Researcher: The target is a PaaI family thioesterase from Lachnospiraceae bacterium.
Target sequence: MEIIEIKEGYAKAVLRVDERKVNPIGSVHGGCLFTLADTTAGSAATSHGVWMTTLDADIHFMRPALHQKTLYAEANEIKRGANISLYSVSITDEEGAELVRATFTFASLHKPIEDMGPDNENR
Starting binder sequence: SKRYRVGLRLSFKADDSDEVIEKEAEKEIDADDDIEKFFEFQNKAAAEFLANIDEPGTFRLSTEIEEV

Modelled complex:
Amino acid sequence: MEIIEIKEGYAKAVLRVDERKVNPIGSVHGGCLFTLADTTAGSAATSHGVWMTTLDADIHFMRPALHQKTLYAEANEIKRGANISLYSVSITDEEGAELVRATFTFASLHKPIEDMGPDNENR
Amino acid sequence: SKRYRVGLRLSFKADDSDEVIEKEAEKEIDADDDIEKFFEFQNKAAAEFLANIDEPGTFRLSTEIEEV
């Protein structure tokens, strides 16, 4: 998978589906979809420059990801608290149909992400 | 550097079933050196739990963290 956009409270990723990611009937494994969602939400959560960790996830597999070539994940900040933050994730196919909807709860580790480089505020 | 005991609770309920499938997992992690290992632990546990789940339904993950 590849993170293709990060800005404050937002991230977008793309996943190219291959034979290793699908079950025998051609549906993308739920574990693969979880990893896509968690990584995308984590990128959005850490966009503010502080290390974050996943506490909770609620993930709805609404439709099978059947015969997919490319999937997109989009994470949006619902709320940024001092200690706890909430992010939504939507996973869509190439036609924009939503296959997965998730909510992630992150805890702040209260540790700045050092070595961010000169342009970290507006990624 | 600090060490943590990380506990995971995982569940899945298919839309067409009243049954909830559940699993627990636990690992000790060094927070300063092992942030990526924490992500790997959560992802491996979820991937293994979801490996044979390909139907509509709800997955939940919750994490408990205790300093040791």
Both the complex structures and the verdicts on binding drawn from them are computed; nothing here is measured.

Round one is L50V/R60N, with the starting design as the reference. The binder's L50, on helix 1, packs against target G30, G31, F34 and F61. Its R60, on strand 3, packs on target D58 and forms a salt bridge with it. With respect to the target, is this variant predicted to bind more tightly than the reference?

Modeller: No, predicted binding is weaker, so the reference stays. V50 keeps only G30 and F61, and N60 makes only faint contact with A57 and D58. Elsewhere, the binder's S62 gains an H-bond to D56. The likely reason is a smaller greasy side chain at 50, a lost charge pair at 60, or both.

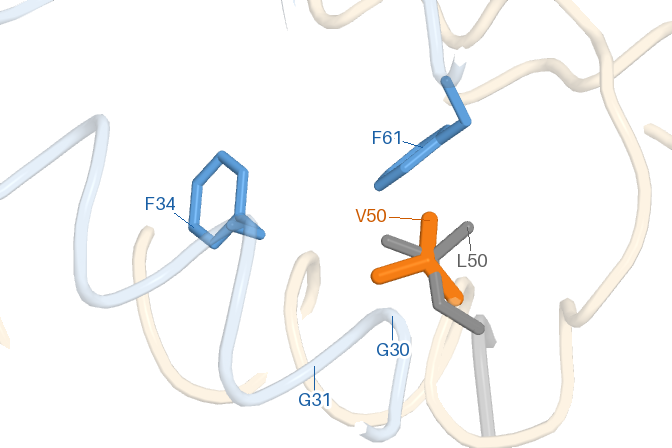
Close-up of L50V with target G30, G31, F34 and F61; the old side chain is gray, the new one orange and the target's residues blue. The close-ups each come from a single predicted structure, whose polar contacts are dashed; some don't hold up in repeat predictions, and the text doesn't count them.

Researcher: Next is E55M/F59Y. E55, in a loop, only brushes target F61. F59, on strand 3, packs on F34, I59 and F61, and its backbone pairs with that of I59. Is this variant expected to bind more tightly or more loosely than the reference?

Modeller: More loosely, by prediction, and the reference is unchanged. M55 still just grazes F61. Y59 keeps F34, I59 and the backbone pairing but loses F61, while the binder's F39 now packs on W51. Perhaps tyrosine's polar hydroxyl suits this greasy patch less well, though the two mutations can't be separated.

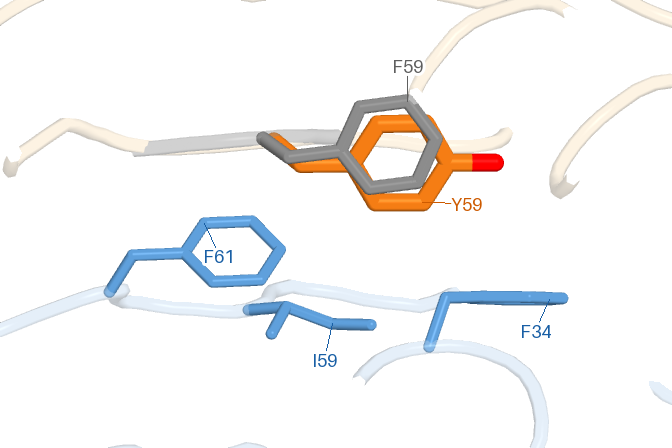
Close-up of F59Y with target F34, I59 and F61.

Researcher: Round three is F39N/R60P. F39, on helix 1, has no steady target contact, and R60 has its salt bridge with D58. How does the model rate the pair: helps, hurts or neutral?

Modeller: Hurts, and the predicted loss is large. The reference stays. N39 lightly touches T53, and P60 does no more than that with A57 and D58. F39 had little contact to lose, so suspicion falls on P60, which has no charge to offer D58. That is an inference, since neither mutation was modelled alone.

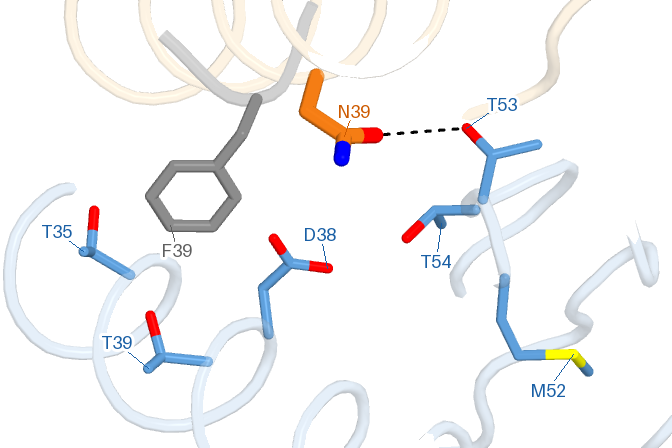
Close-up of F39N with target T35, D38, T39, M52, T53 and T54.

Researcher: Now F59W/R60K. That replaces F59, with its packing on F34, I59 and F61, and again the R60 that pairs with D58. Is there any predicted binding penalty?

Modeller: Yes, a heavy one, and the reference holds. Neither new side chain is placed with confidence, so the contacts can't explain the result. K60 keeps the positive charge, so a lost charge isn't the answer here. Tryptophan's extra bulk at 59 is one possibility.

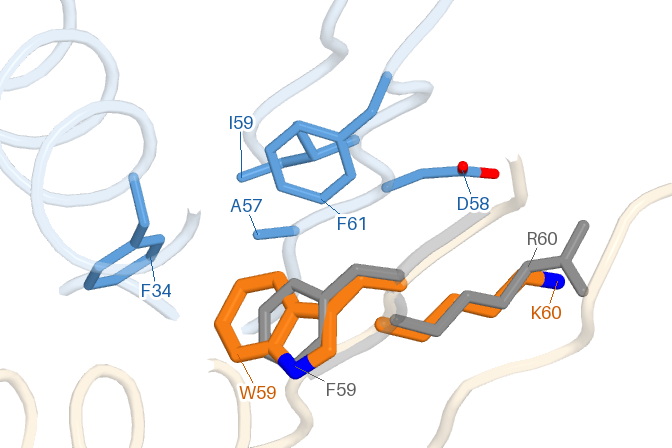
Close-up of F59W/R60K with target F34, A57, D58, I59 and F61.

Researcher: Round five is A46M/D54E. A46, on helix 1, packs on target F34, and D54, in a loop, H-bonds to N23. Does the model have this variant binding more tightly than the reference?

Modeller: No, it is predicted to bind far more weakly, and the reference stays. Yet M46 still packs on F34, and E54 keeps the H-bond to N23 and packs on it too. The listed contacts don't account for the drop. Crowding by the much larger M46 is a possible cause.

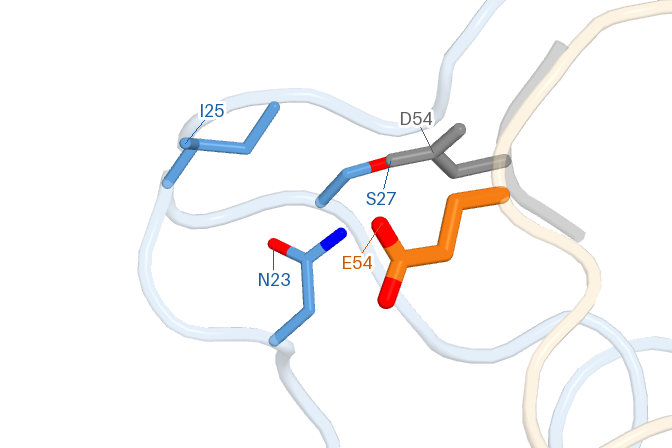
Close-up of D54E with target N23, I25 and S27.

Researcher: F59Y returns in round six, now as F59Y/R60Y. The old residues are the same F59 on its greasy patch and R60 on D58. Tighter or looser than the reference, by prediction?

Modeller: Much looser, so the reference is kept. Y59 retains all of F59's contacts this time. Y60 still packs on D58, but the salt bridge is gone, and an uncharged ring probably makes a poor substitute for arginine beside an acidic residue.

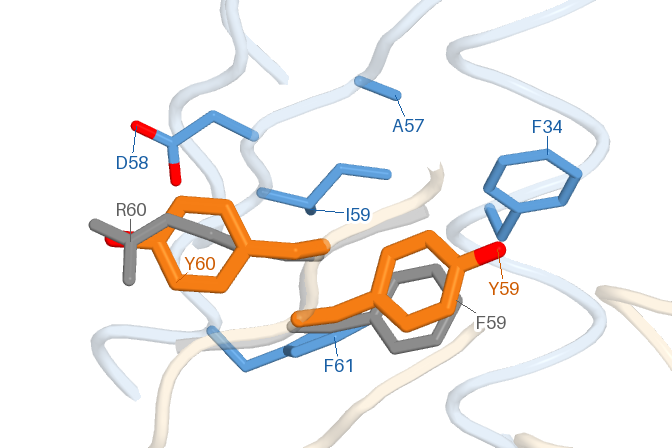
Close-up of F59Y/R60Y with target F34, A57, D58, I59 and F61.

Researcher: Round seven is I53F/F59H. I53, in a loop, only skims target G30, and F59 packs as before. Does the model say helps, hurts or neutral?

Modeller: Hurts, again by a wide predicted margin, and the reference doesn't move. Neither F53 nor H59 settles into a reliable position, so there are no contacts to reason from. Histidine is more polar than phenylalanine, which may count against it at 59.

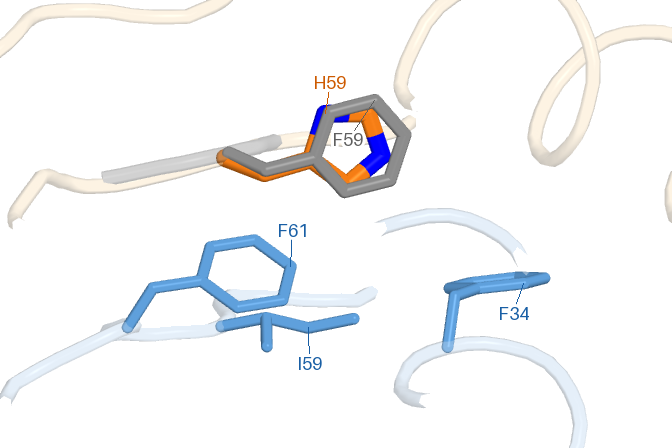
Close-up of F59H with target F34, I59 and F61.

Researcher: Then D54T/G57I. D54 H-bonds to N23, and G57, on strand 3, pairs backbone to backbone with F61. Any binding penalty expected?

Modeller: Yes, a clear one in the predictions, so the reference stays. T54 gives up N23 and packs on I25. I57 keeps the backbone pairing and adds packing on F61, as does I53. More greasy contact has not brought a better prediction. The bulk added where glycine has no side chain may be a cost.

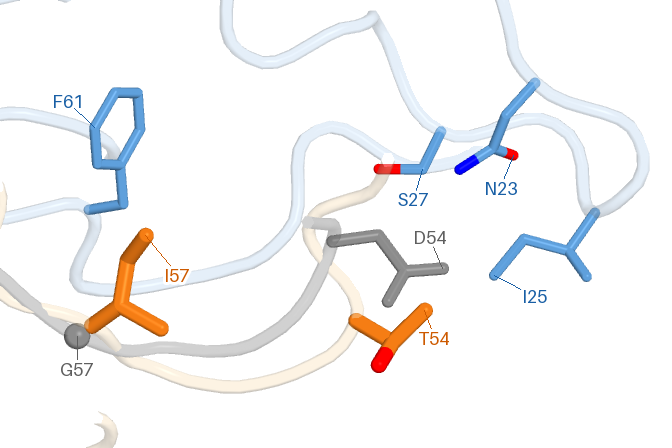
Close-up of G57I/D54T with target N23, I25, S27 and F61.

Researcher: Round nine is G57A/F59A, which touches the same glycine and F59. With respect to the target, is it predicted to bind more tightly than the reference?

Modeller: No, the prediction is weaker binding, and the reference remains. Both backbone pairings survive, but A59 loses all of F59's side-chain packing. The binder's A47 now packs on G31 and I53 on F61, while D54 drops its H-bond to N23. Alanine is probably too small to cover the patch that phenylalanine fills.

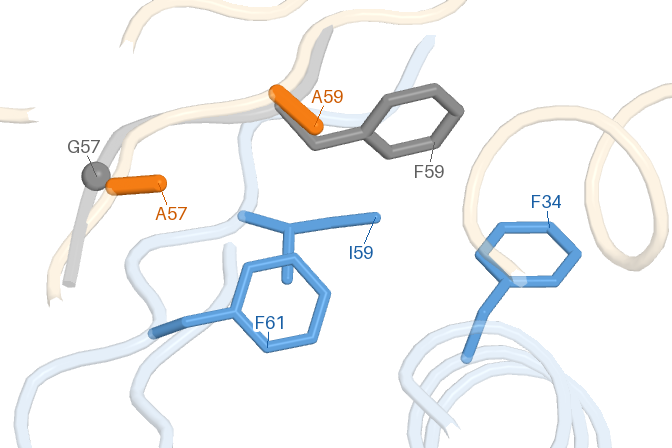
Close-up of F59A/G57A with target F34, I59 and F61.

Researcher: Now A46D/E55D. A46 packs on F34, and E55 barely reaches F61. Would this variant be expected to bind more tightly or more loosely?

Modeller: Far more loosely, according to the model, and the reference is untouched. D46 still packs on F34 and D55 still grazes F61, so the contact pattern hardly changes. A plausible reason is that a charged side chain is a poor neighbour for the aromatic F34.

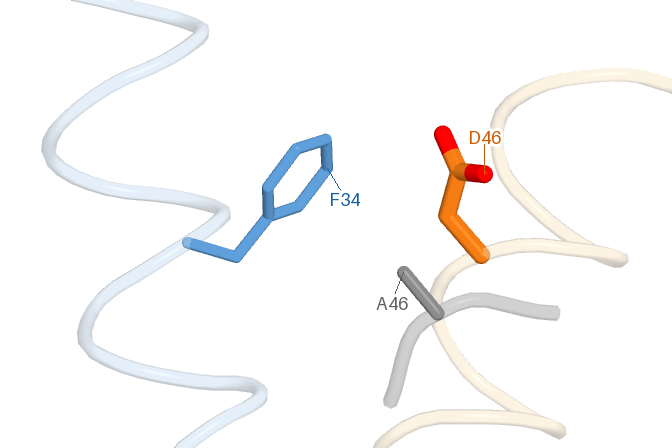
Close-up of A46D with target F34.

Researcher: Round eleven is F12W/F59Q. F12, on strand 1, makes only marginal contact with F61, and F59 has its usual packing. What is the predicted rating: helps, hurts or neutral?

Modeller: Hurts, with a large predicted drop, so the reference stays. W12 does pack on F61, and the side chain of T63 gains an H-bond to the backbone of T54. But Q59, though still paired with I59, loses F34 and F61. A polar side chain there likely gives up greasy contact that the new tryptophan doesn't make good.

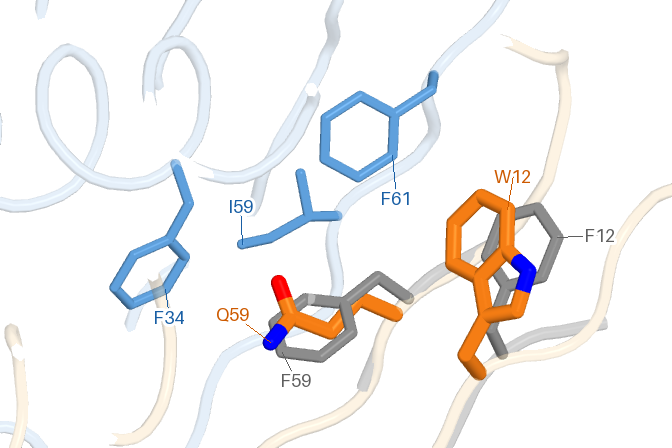
Close-up of F59Q/F12W with target F34, I59 and F61.

Researcher: Next, G57Y/I65L. G57 has its backbone pairing with F61, and I65, on strand 3, has no steady target contact. Does the model predict a penalty?

Modeller: Yes, a plain one, and the reference is retained. Y57 keeps the pairing and packs on F61, and L65 brushes T53 and L55. There are gains elsewhere: D32's backbone H-bonds to K111, F39 packs on D38 and S62 H-bonds to D56. The losses are A51's backbone H-bond to H29, D54's H-bond to N23 and P56's packing on M62. Tyrosine's size may be disturbing those loop contacts.

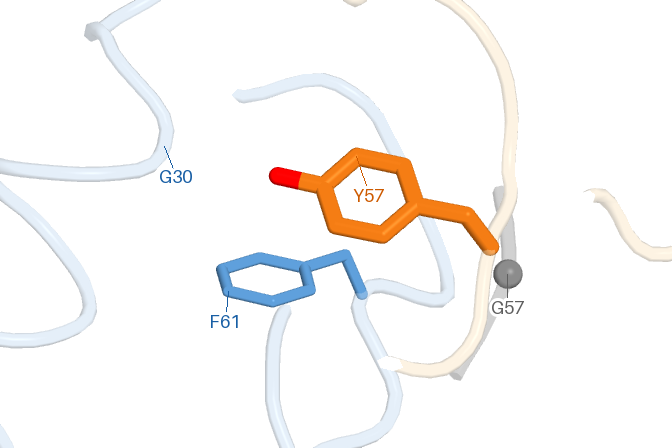
Close-up of G57Y with target G30 and F61.

Researcher: Round thirteen is N43Q/D54Y. N43, on helix 1, H-bonds to target D38, and D54 H-bonds to N23. Is this variant predicted to bind more tightly than the reference?

Modeller: Yes, tighter binding is predicted, and this becomes the new reference, carrying Q43 and Y54. Q43 H-bonds to D38 and T39 and packs on F34 and T35. Y54 packs on N23, S27, V28 and H29 and H-bonds to H29. A47 also packs on G31. Both new side chains are larger and can still H-bond, which probably helps, but their shares can't be divided.

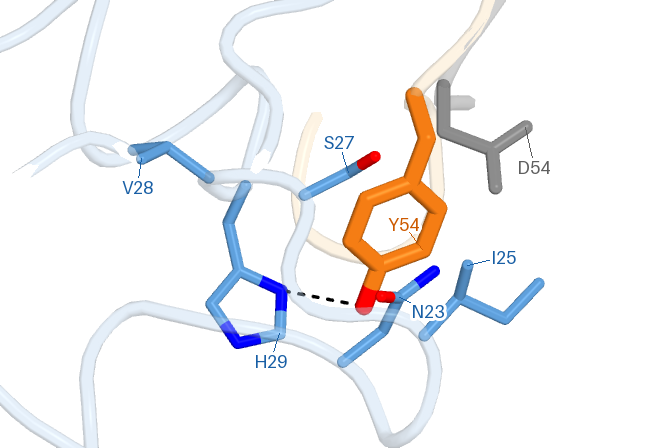
Close-up of D54Y with target N23, I25, S27, V28 and H29.

Researcher: Against that new reference, take F38Q/F39D. F38, on helix 1, packs on T53, and F39 has no steady contact. Tighter or looser, by prediction?

Modeller: Neither; it is predicted to bind about as well, and the reference isn't replaced. Q38 packs on T53 and adds an H-bond to it, while D39 barely meets T53. L61 gains packing on F34, and A47 loses G31. A polar glutamine is a reasonable partner for threonine, which may be why little changes.

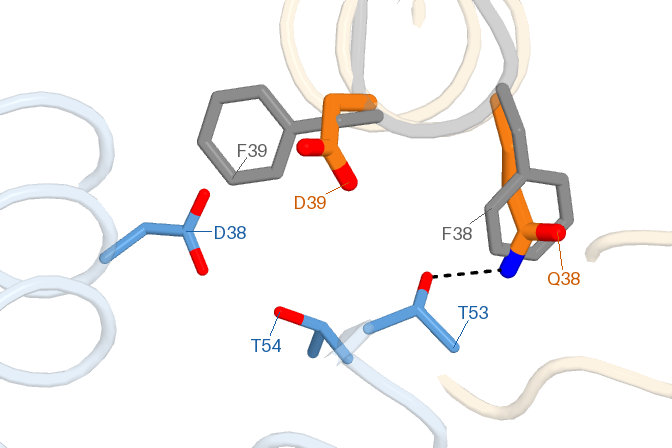
Close-up of F39D/F38Q with target D38, T53 and T54.

Researcher: Round fifteen is Q42F/F59L. Q42, on helix 1, packs on T54, and its side chain H-bonds to the T54 backbone. In this reference F59 packs on F34 and I59 and keeps its backbone pairing. How does the pair rate?

Modeller: Neutral in the predictions, so the reference stays. F42 has only weak contact with T53 and T54. L59 keeps everything F59 had, L61 now packs on F34 and D56, and T63's side chain H-bonds to the T54 backbone. Leucine is still greasy, which probably explains why 59 tolerates it.

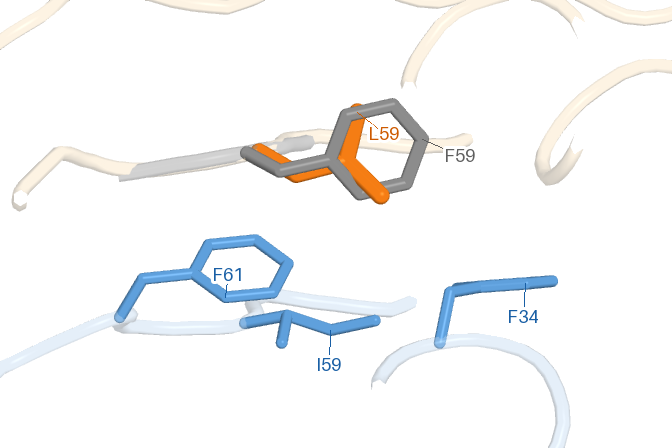
Close-up of F59L with target F34, I59 and F61.

Researcher: Now A46G/T63I. A46 packs on F34. T63, on strand 3, packs on L55, pairs with it backbone to backbone, and H-bonds to its backbone through the side chain. Any predicted penalty?

Modeller: None; the model sees a gain, and this variant becomes the reference. G46 only just touches F34. I63 loses the side-chain H-bond but keeps the backbone pairing and packs on both T54 and L55. Q42 now H-bonds to T54 itself rather than to its backbone, and L61 packs on F34. Greasy isoleucine probably suits L55, though how much A46G adds is unknown.

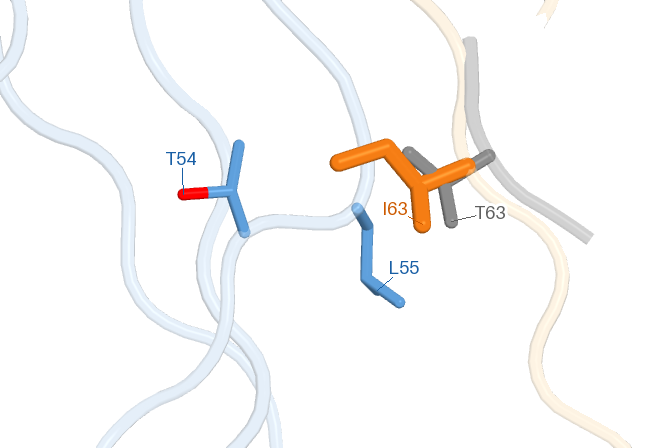
Close-up of T63I with target T54 and L55.

Researcher: Which design stands as the overall best?

Modeller: That one. It carries N43Q, D54Y, A46G and T63I, and is predicted to bind far better than the starting design.
Final binder sequence: SKRYRVGLRLSFKADDSDEVIEKEAEKEIDADDDIEKFFEFQQKAGAEFLANIYEPGTFRLSIEIEEV

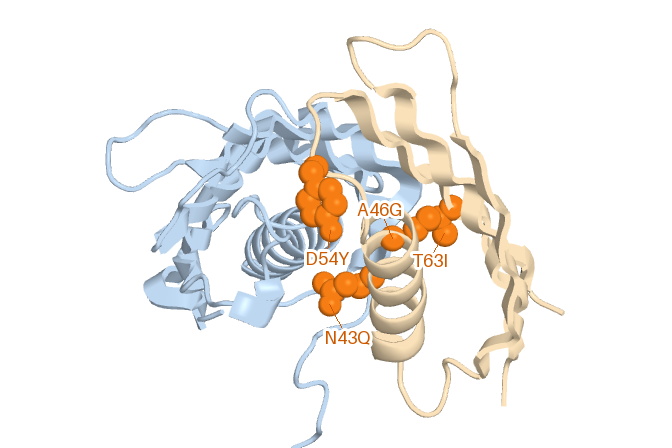
The whole final complex, with the target pale blue, the binder pale orange, and the side chains that differ from the start as orange spheres.

Researcher: So what does this target want from a binder?

Modeller: The predictions favor a greasy core facing target F34, I59 and F61. Position 59 should be phenylalanine, or perhaps leucine; tyrosine, tryptophan, histidine, glutamine and alanine all appear in weaker variants. Leucine looks preferable to valine at 50, and isoleucine at 63 suits T54 and L55.

Around that core, the needs differ. Arginine at 60 pairs with D58, and every replacement, even lysine, comes with a worse prediction. Glutamine at 43 reaches D38 and T39, and tyrosine at 54 covers N23, S27, V28 and H29. Position 46, beside F34, seems to want something very small: methionine and aspartate both sit in much weaker variants, glycine in a stronger one. Glycine is also the safer choice at 57, where isoleucine, alanine and tyrosine all accompany losses.

The thing to avoid is judging by added contacts alone, since several variants gain some and still rank lower. And because every round pairs two mutations, these are leanings for each position, not isolated effects.